# Substitutions in a minibinder against a Bowdeniella OB domain

The target was an OB domain-containing protein from Bowdeniella.

Target sequence: MATSTQHGLPIAEVHPRMRARVAGRVSAVTYRPESRNPQLRARLTDSSGSLDLVFHGRREIAGITPGRHLIATGTVYEENGDIVIFDPEYRLLPSGSLDL

Starting binder: MKIPDIKVVEKDDKLKLSAVIVDGNDPSKRAAIYFNIDEDGWITLANTPDNSPAWELYSDDELDELFREMLKIALEYVEKNR

Structure prediction before any mutation:
């Protein structure tokens, strides 16, 4: 039972210009190919909402893929109407046992 | 573990790649993972759980391998269409 209050603030309570710790599951990952300034954008979603994590300098990061749980910490910004954290500190969380 | 079938679907002006992930023991359980490439060349990978989210069917390592293969296919497509 992983909730945002157990590992951080609910994403809906996050606003620009604060430093926040949030947790959730990656619902989408967006890549920018063919850039000398590569970046990876991951949408982190909990039961209350979503925000984007933007990592510069990497085209992909092991473990940051749709379906993964993670905790992210960083300063929150607004970018084109979206709530984002740039280059956050993060930790991947176990997804639990595979029930097959 | 099993590597699912990956199907490439192109519609209109945008590439849409999909993989149908099927539980090896219960083929009625499936999830779809989509690539979309927008007009600026950005590639988005998203899980669209038609029946079950992909993370309920596969381990983290299996999902990482699948998404890496799908990303490889999408990047090759972008390179060919530049």
């Amino acid at each position: 039972m992983a909730t945002s209050t157990q590992h951080g603030l609910p994403i809906a309570e996050v606003h620009p210009r604060m430093r926040a710790r949030v947790a959730g599951r990656v619902s989408a990952v967006t890549y920018r190919p063919e850039s000398r300034n590569p970046q990876l954008r991951a949408r982190l979603t909990d039961s209350s909402g979503s925000l984007d994590l933007v990592f510069h300098g990497r085209r992909e990061i092991a473990g940051i893929t749709p379906g993964r749980h993670l905790i992210a910490t960083g300063t929150v910004y607004e970018e084109n109407g979206d709530i984002v954290i740039f280059d956050p500190e993060y930790r991947l969380l176990p997804s639990g046992s595979l029930d097959l | 573990m099993k590597i699912p079938d990956i199907k490439v679907v192109e519609k209109d002006d945008k590439l849409k790649l999909s993989a149908v992930i099927v539980d090896g023991n219960d083929p009625s359980k499936r999830a779809a993972i989509y690539f979309n490439i927008d007009e600026d060349g950005w590639i988005t990978l998203a899980n669209t759980p038609d029946n079950s989210p992909a993370w309920e069917l596969y381990s983290d390592d299996e999902l990482d391998e699948l998404f890496r293969e799908m990303l490889k296919i999408a990047l090759e497509y972008v390179e060919k269409n530049r």

All structures and effects on binding described here were computed by prediction, not measured in a laboratory.

## The binder's fourth strand, helix and loops

Step 1 put methionine in place of the binder's Ile43 and valine in place of its Leu71. Ile43 had formed a backbone hydrogen bond with target Tyr31 and rested on target Pro33, while Leu71 leaned on the same tyrosine. The predicted outcome was a decline in binding. The variant could not be placed reliably, perhaps because the packing around Tyr31 had loosened.

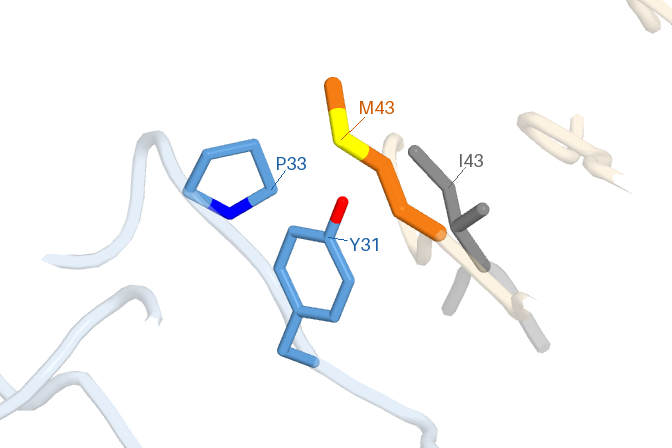
Methionine in place of Ile43 near target Tyr31 and Pro33, with the old side chain gray, the new one orange and target residues blue. Here and below, any dashes link polar atoms that lie close in one sampled model; the text goes by what most predictions agree on, which may be fewer bonds.

Step 2 put histidine in place of Trp55 and Tyr58, tyrosine in place of Glu56, and leucine in place of Phe67. Trp55 had lain against target Arg25 and Gly67, and Phe67 against target Thr65 and Pro66; the others had no lasting contact. The modelled interface was plausibly less stable. Its geometry was uncertain, and shrinking the large contacting rings may have cost buried surface.

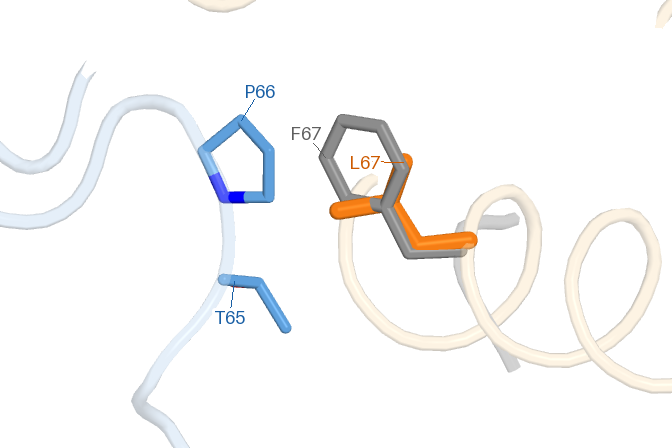
Leucine in place of Phe67, laid onto the earlier pose beside target Thr65 and Pro66.

Step 3 tried glutamate in place of Pro4, alanine in place of Leu17, aspartate in place of Gly24 and leucine in place of Met70, all without steady target contacts. When these entered the baseline, the best design so far, predicted binding held roughly steady. The new residues also stayed clear, and contact with target Pro33 merely passed from binder Ile43 to Trp42. The baseline was unchanged.

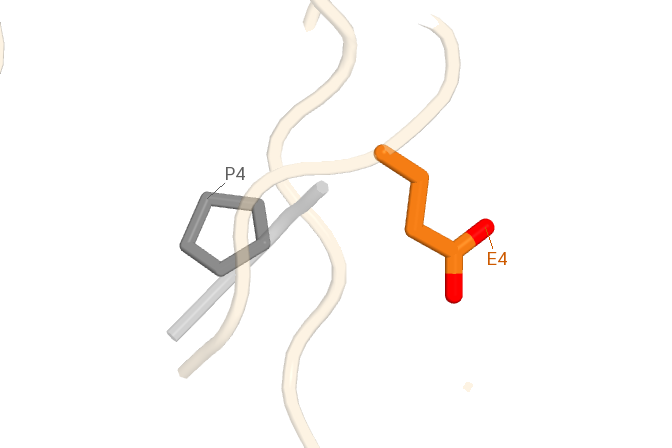
Glutamate in place of Pro4, with the old binder laid onto the new pose and no target residue nearby.

Step 4 put arginine in place of Lys11, serine in place of Asp38, proline in place of Ser52 and isoleucine in place of Arg82. Only Arg82 had engaged the target, through a salt bridge to its Glu34. Together these were a predicted improvement and were kept. None of the new residues held a target contact, so the contacts left the gain unexplained, though the bridge appeared dispensable.

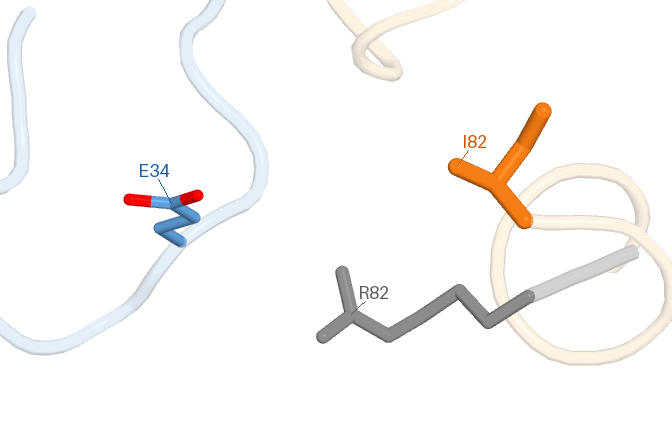
Isoleucine in place of Arg82, with target Glu34.

Step 5 put histidine in place of both Leu45 and the binder's Arg68. Leu45 had paired its backbone with target Val29 and packed against target Tyr31; the arginine had no steady partner. Incorporating the pair reduced predicted affinity. No dependable arrangement emerged, possibly because a polar ring suited the hydrophobic site at 45 poorly.

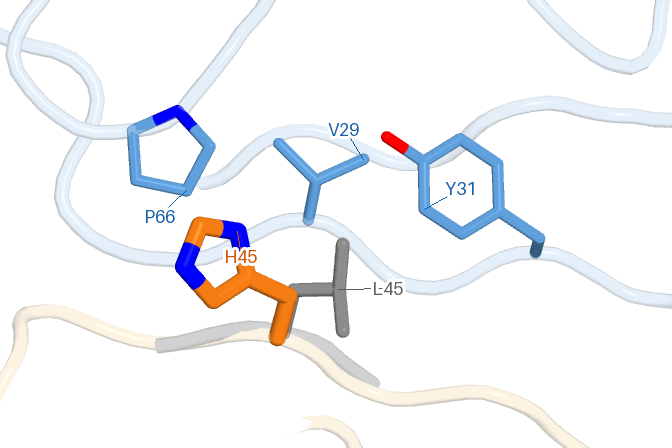
Histidine in place of Leu45, with target Val29, Tyr31 and Pro66.

## Helix position 60 and the strand pairing

Step 6 put tyrosine in place of Asp60, a helix residue that had touched target Arg68 and Ser95 and hydrogen-bonded to the serine's backbone. Due to this substitution alone, the modelled interaction was reinforced, and Tyr60 joined the baseline. It lay against target Arg68, Pro94 and Ser95 and hydrogen-bonded to the backbone of target His69. The ring probably covered more surface while still offering a polar tip.

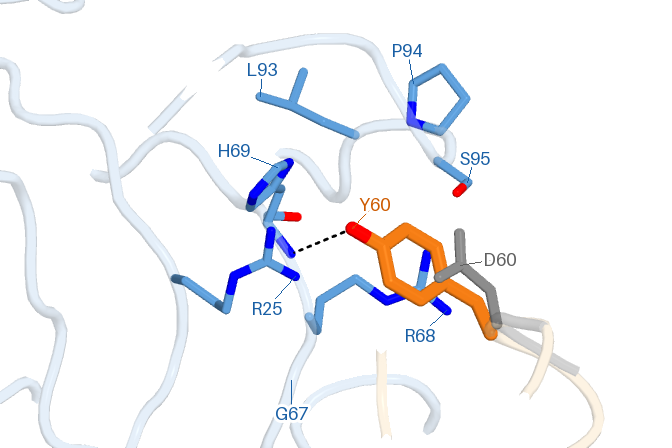
Tyrosine in place of Asp60 among target Arg68, His69, Pro94 and Ser95.

Step 7 put leucine in place of Ala46, which sat on target Ala28, and alanine in place of Asp64, which had a hydrogen bond to target Thr65 and a salt bridge to target Arg68. The computed outcome was weaker binding. Leu46 found no additional partner and Ala64 only grazed Thr65, so the lost polar bonds were a plausible cause.

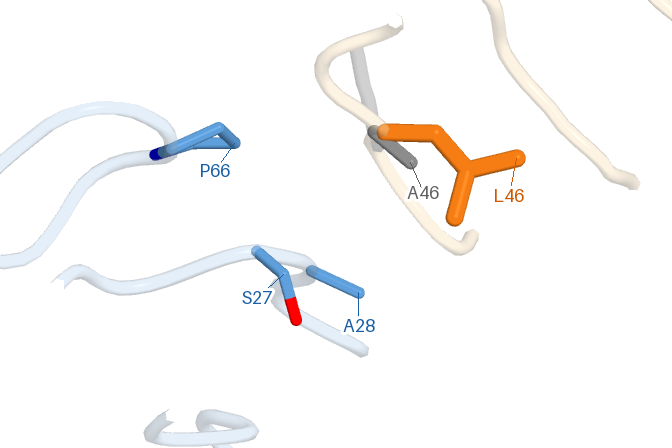
Leucine in place of Ala46, with target Ser27, Ala28 and Pro66.

Step 8 put serine in place of Ile43, then packed against target Tyr31, and leucine in place of Tyr60, which occupied the target's Arg68–Pro94 patch. The predicted interface was plausibly far less stable. The binder had no convincing placement. Serine offered little hydrophobic surface and leucine lacked tyrosine's hydroxyl, so either could have contributed.

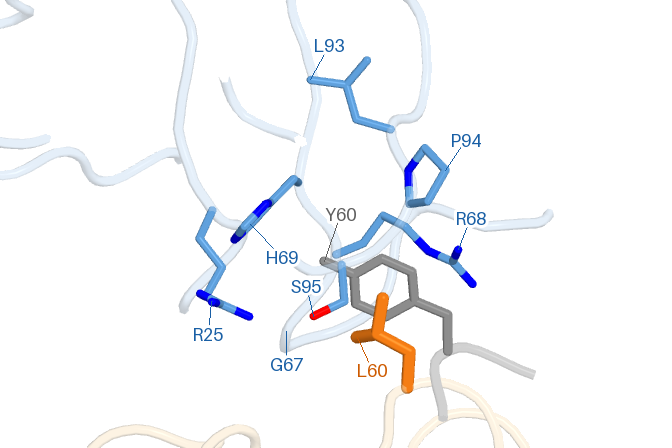
Leucine in place of Tyr60, with target Arg68, His69, Pro94 and Ser95.

Step 9 put glutamate in place of Thr44, which hydrogen-bonded to target Thr30, and again leucine in place of Ala46, over target Ala28. With both introduced, predicted binding declined. Leu46 stayed on Ala28, while Glu44 lost the bond and only brushed the target strand. Threonine's short reach probably fitted better, although the leucine could also have been responsible.

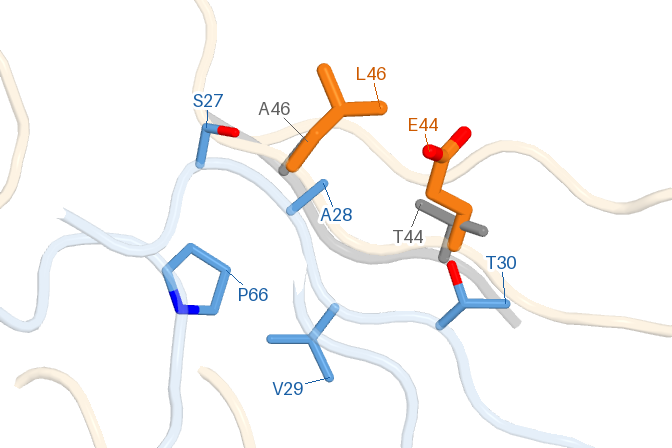
Glutamate in place of Thr44 and leucine in place of Ala46, along target Ala28, Val29 and Thr30.

Step 10 put alanine in place of Leu17, outside the interface, and glycine in place of Asn47, which skimmed target Ser27 and Pro66. The pair was a computed improvement and was carried forward. The contacts stayed the same and gave no explanation. Ala17 had appeared in the neutral step 3, hinting at glycine's role without isolating it.

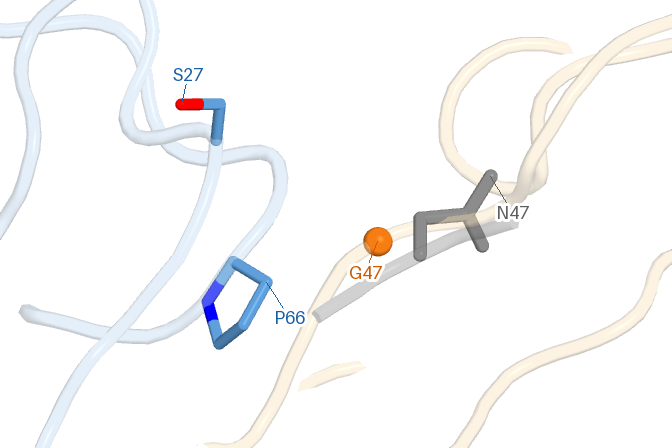
Glycine in place of Asn47 beside target Ser27 and Pro66.

## The binder's sheet and the adjoining helix face

Step 11 put phenylalanine in place of Gly41, tyrosine in place of Trp42, and methionine in place of Ala46 and Leu63. Trp42 had spanned target Thr30 through Pro33 and Ala46 had met target Ala28; the others made only glancing contact. Incorporating these sharply reduced predicted affinity. Tyr42 kept only target Thr30 and Arg32, while Phe41 and the methionines added little. The smaller ring at 42 may have mattered, despite new packing elsewhere on target Pro33 and Pro66.

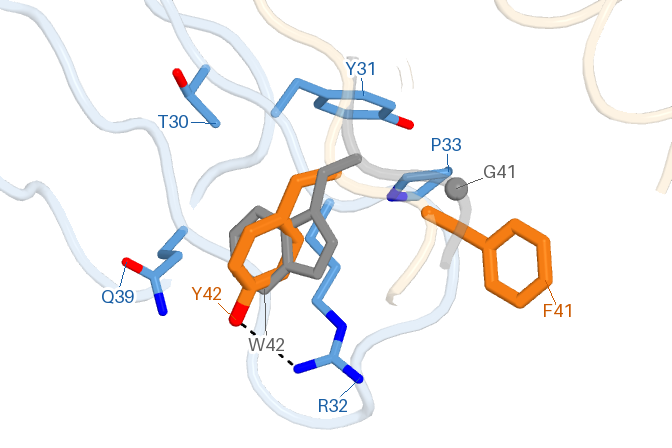
Tyrosine in place of Trp42 and phenylalanine in place of Gly41, beside target Thr30, Tyr31, Arg32 and Pro33.

Step 12 put valine in place of Ile33 and aspartate in place of Asn51, neither in steady contact with the target. Due to these, the modelled interaction was undermined. Both stayed off the interface, but binder Trp42 left target Pro33 and binder Arg68 gained a salt bridge to target Glu60. Any effect was presumably indirect.

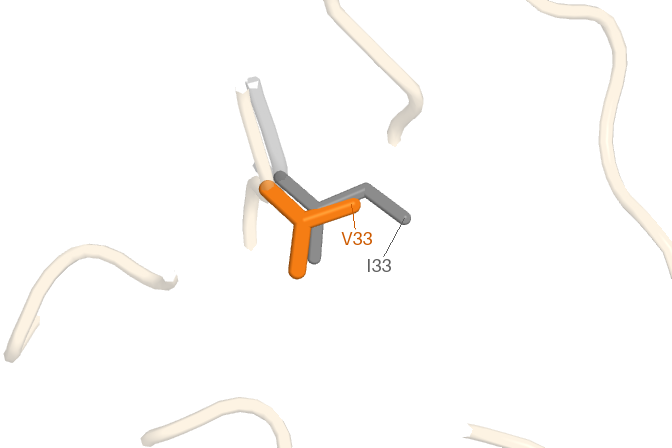
Valine in place of Ile33, with no target residue close enough to draw.

Step 13 put alanine in place of Ile43, valine in place of Leu45, tryptophan in place of Tyr60 and tyrosine in place of Phe67. The first two had gripped target Tyr31, Tyr60 had bonded to target His69, and Phe67 had covered target Pro66. The predicted outcome was a steep decline. No trustworthy complex resulted; reduced packing around Tyr31 was one possible cause.

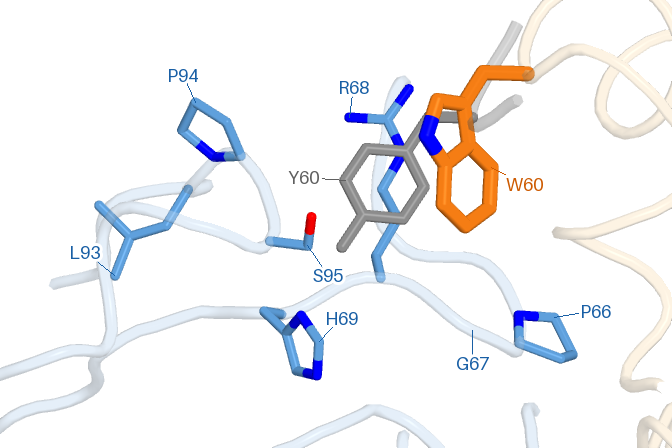
Tryptophan in place of Tyr60, with target Arg68, His69, Pro94 and Ser95.

Step 14 put tyrosine in place of Ile43 and Phe67, alanine in place of Leu45, and phenylalanine in place of Leu63. Ile43 and Leu45 had paired with target Tyr31 and Val29, while Phe67 and, faintly, Leu63 touched target Pro66. The modelled interface was plausibly much less stable. The binder shifted: its Trp42 and Thr44 took over the backbone pairing and gave up their contacts with target Thr30. Side chains at 43 and 45 therefore seemed to help set the strand's register.

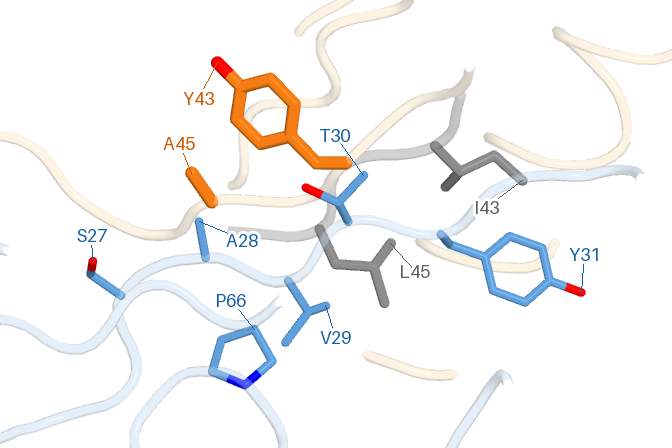
Tyrosine in place of Ile43 and alanine in place of Leu45, with target Ala28, Val29, Thr30 and Tyr31.

Step 15 put only serine in place of Ala46, opposite target Ala28. When it entered the baseline, predicted binding declined. Serine kept the contact, but its hydroxyl was probably a poor match for a methyl group. Since larger residues had also appeared only in losing variants, the site seemed to prefer something small and nonpolar.

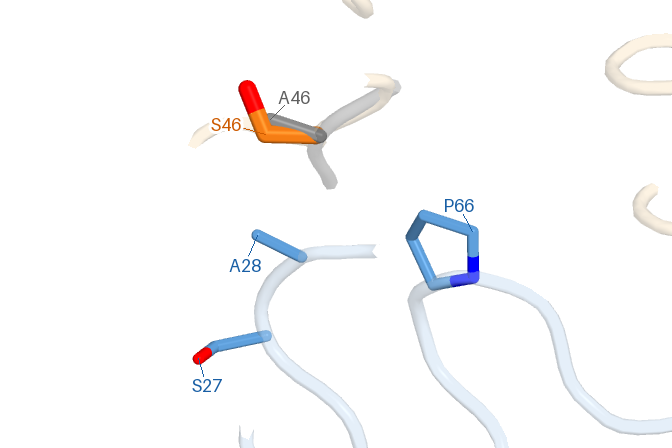
Serine in place of Ala46, with target Ser27, Ala28 and Pro66.

Step 16 put leucine in place of Asp40, tyrosine in place of Leu45, glutamate in place of Gly47 and glutamine in place of Leu75. Leu45 had engaged target Val29 and Tyr31, Leu75 had rested on target Arg59, and the others lightly touched target Pro33, Ser27 and Pro66. The set was a major predicted setback. The binder's position became uncertain, perhaps through crowding at 45 and 47.

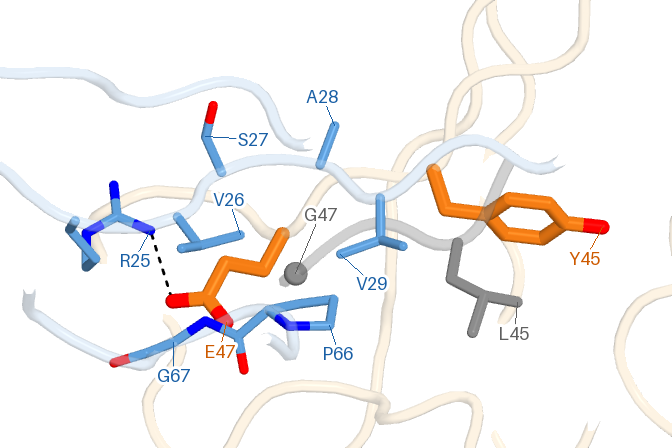
Tyrosine in place of Leu45 and glutamate in place of Gly47, near target Ser27, Val29 and Pro66.

## Around the target's Tyr31 and Pro66

Step 17 put methionine in place of Leu45, on target Tyr31, and arginine in place of Phe67, on target Pro66. Incorporating both boosted predicted affinity, and they became the baseline. Met45 preserved the backbone bond to target Val29 and reached both Tyr31 and Pro66. Arg67 lay along target Tyr31 and Thr65 and formed a salt bridge with target Glu60. Flexible methionine apparently took over the proline contact as arginine added charge pairing. Binder Tyr60 also gained a hydrogen bond to target Arg25, and binder Asp64 switched its bond from target Thr65 to the Gly63 backbone.

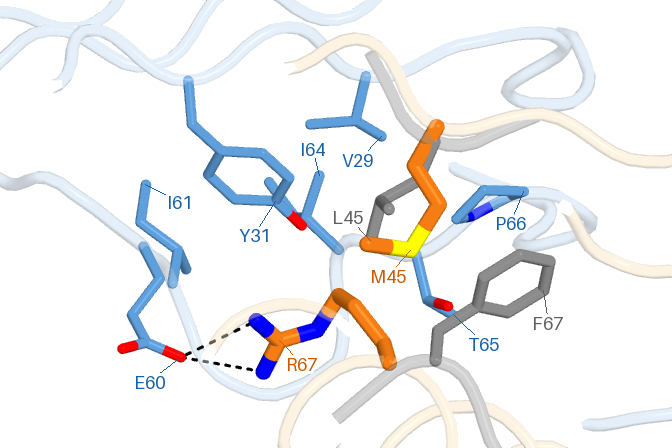
Methionine in place of Leu45 and arginine in place of Phe67, with target Tyr31, Glu60, Thr65 and Pro66.

Step 18 put threonine in place of Ser18, away from the target, and phenylalanine in place of Arg67, the partner of target Glu60. Due to these, the modelled interaction was badly undermined. Phe67 returned to target Pro66, the salt bridge vanished, and the bonds to target Arg25 and Gly63 were lost. This suggested that arginine mattered alongside Met45, although Thr18 prevented a clean comparison.

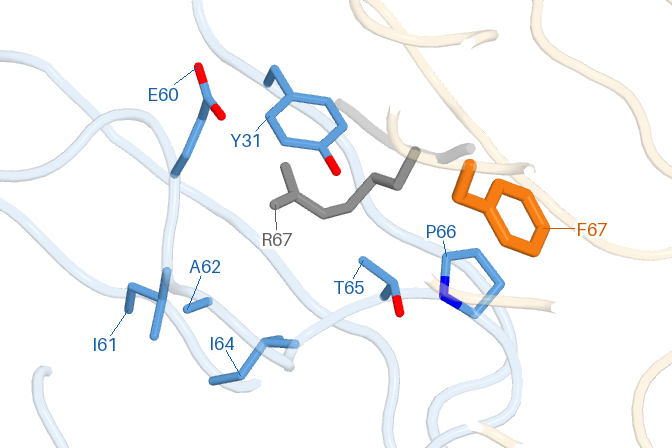
Phenylalanine in place of Arg67, with target Tyr31, Glu60, Thr65 and Pro66.

## What the target favored

The best design came from step 17 and carried Arg11, Ala17, Ser38, Met45, Gly47, Pro52, Tyr60, Arg67 and Ile82. It was predicted to bind far better than the start, with a confidently modelled interface.

Final binder: MKIPDIKVVERDDKLKASAVIVDGNDPSKRAAIYFNISEDGWITMAGTPDNPPAWELYSYDELDELRREMLKIALEYVEKNI

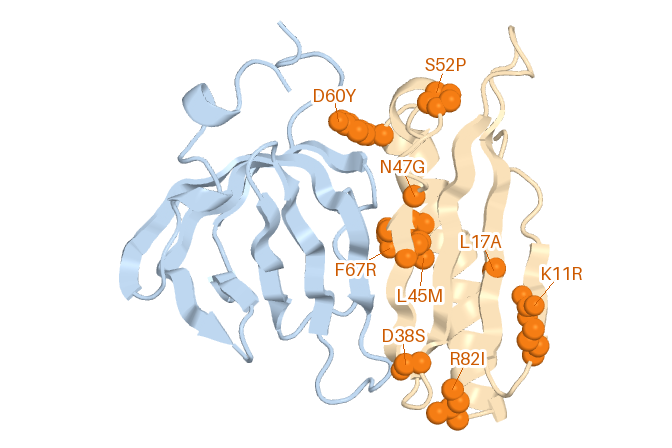
The final complex, with the target pale blue, the binder pale orange and side chains differing from the start as orange spheres.

The predictions favored a binder strand paired through positions 43 and 45 with target Tyr31 and Val29. Along it they favored broad tryptophan at 42, hydrophobic isoleucine at 43, threonine at 44 bonding to target Thr30, flexible methionine at 45, and small alanine and glycine at 46 and 47. Beyond it, the preferred design had Trp55 against target Arg25, Tyr60 on the target's Arg68–Pro94 patch, hydrogen-bonding Asp64, Arg67 facing target Glu60, and Leu71 against target Tyr31.

Only the preferences for tyrosine over aspartate at 60 and alanine over serine at 46 were isolated. With that caveat, the predictions argued against small or aromatic residues at 43 and 45, bulk or polarity at 46, smaller rings at 42 and 55, and removing the polar groups at 60, 64 and 67.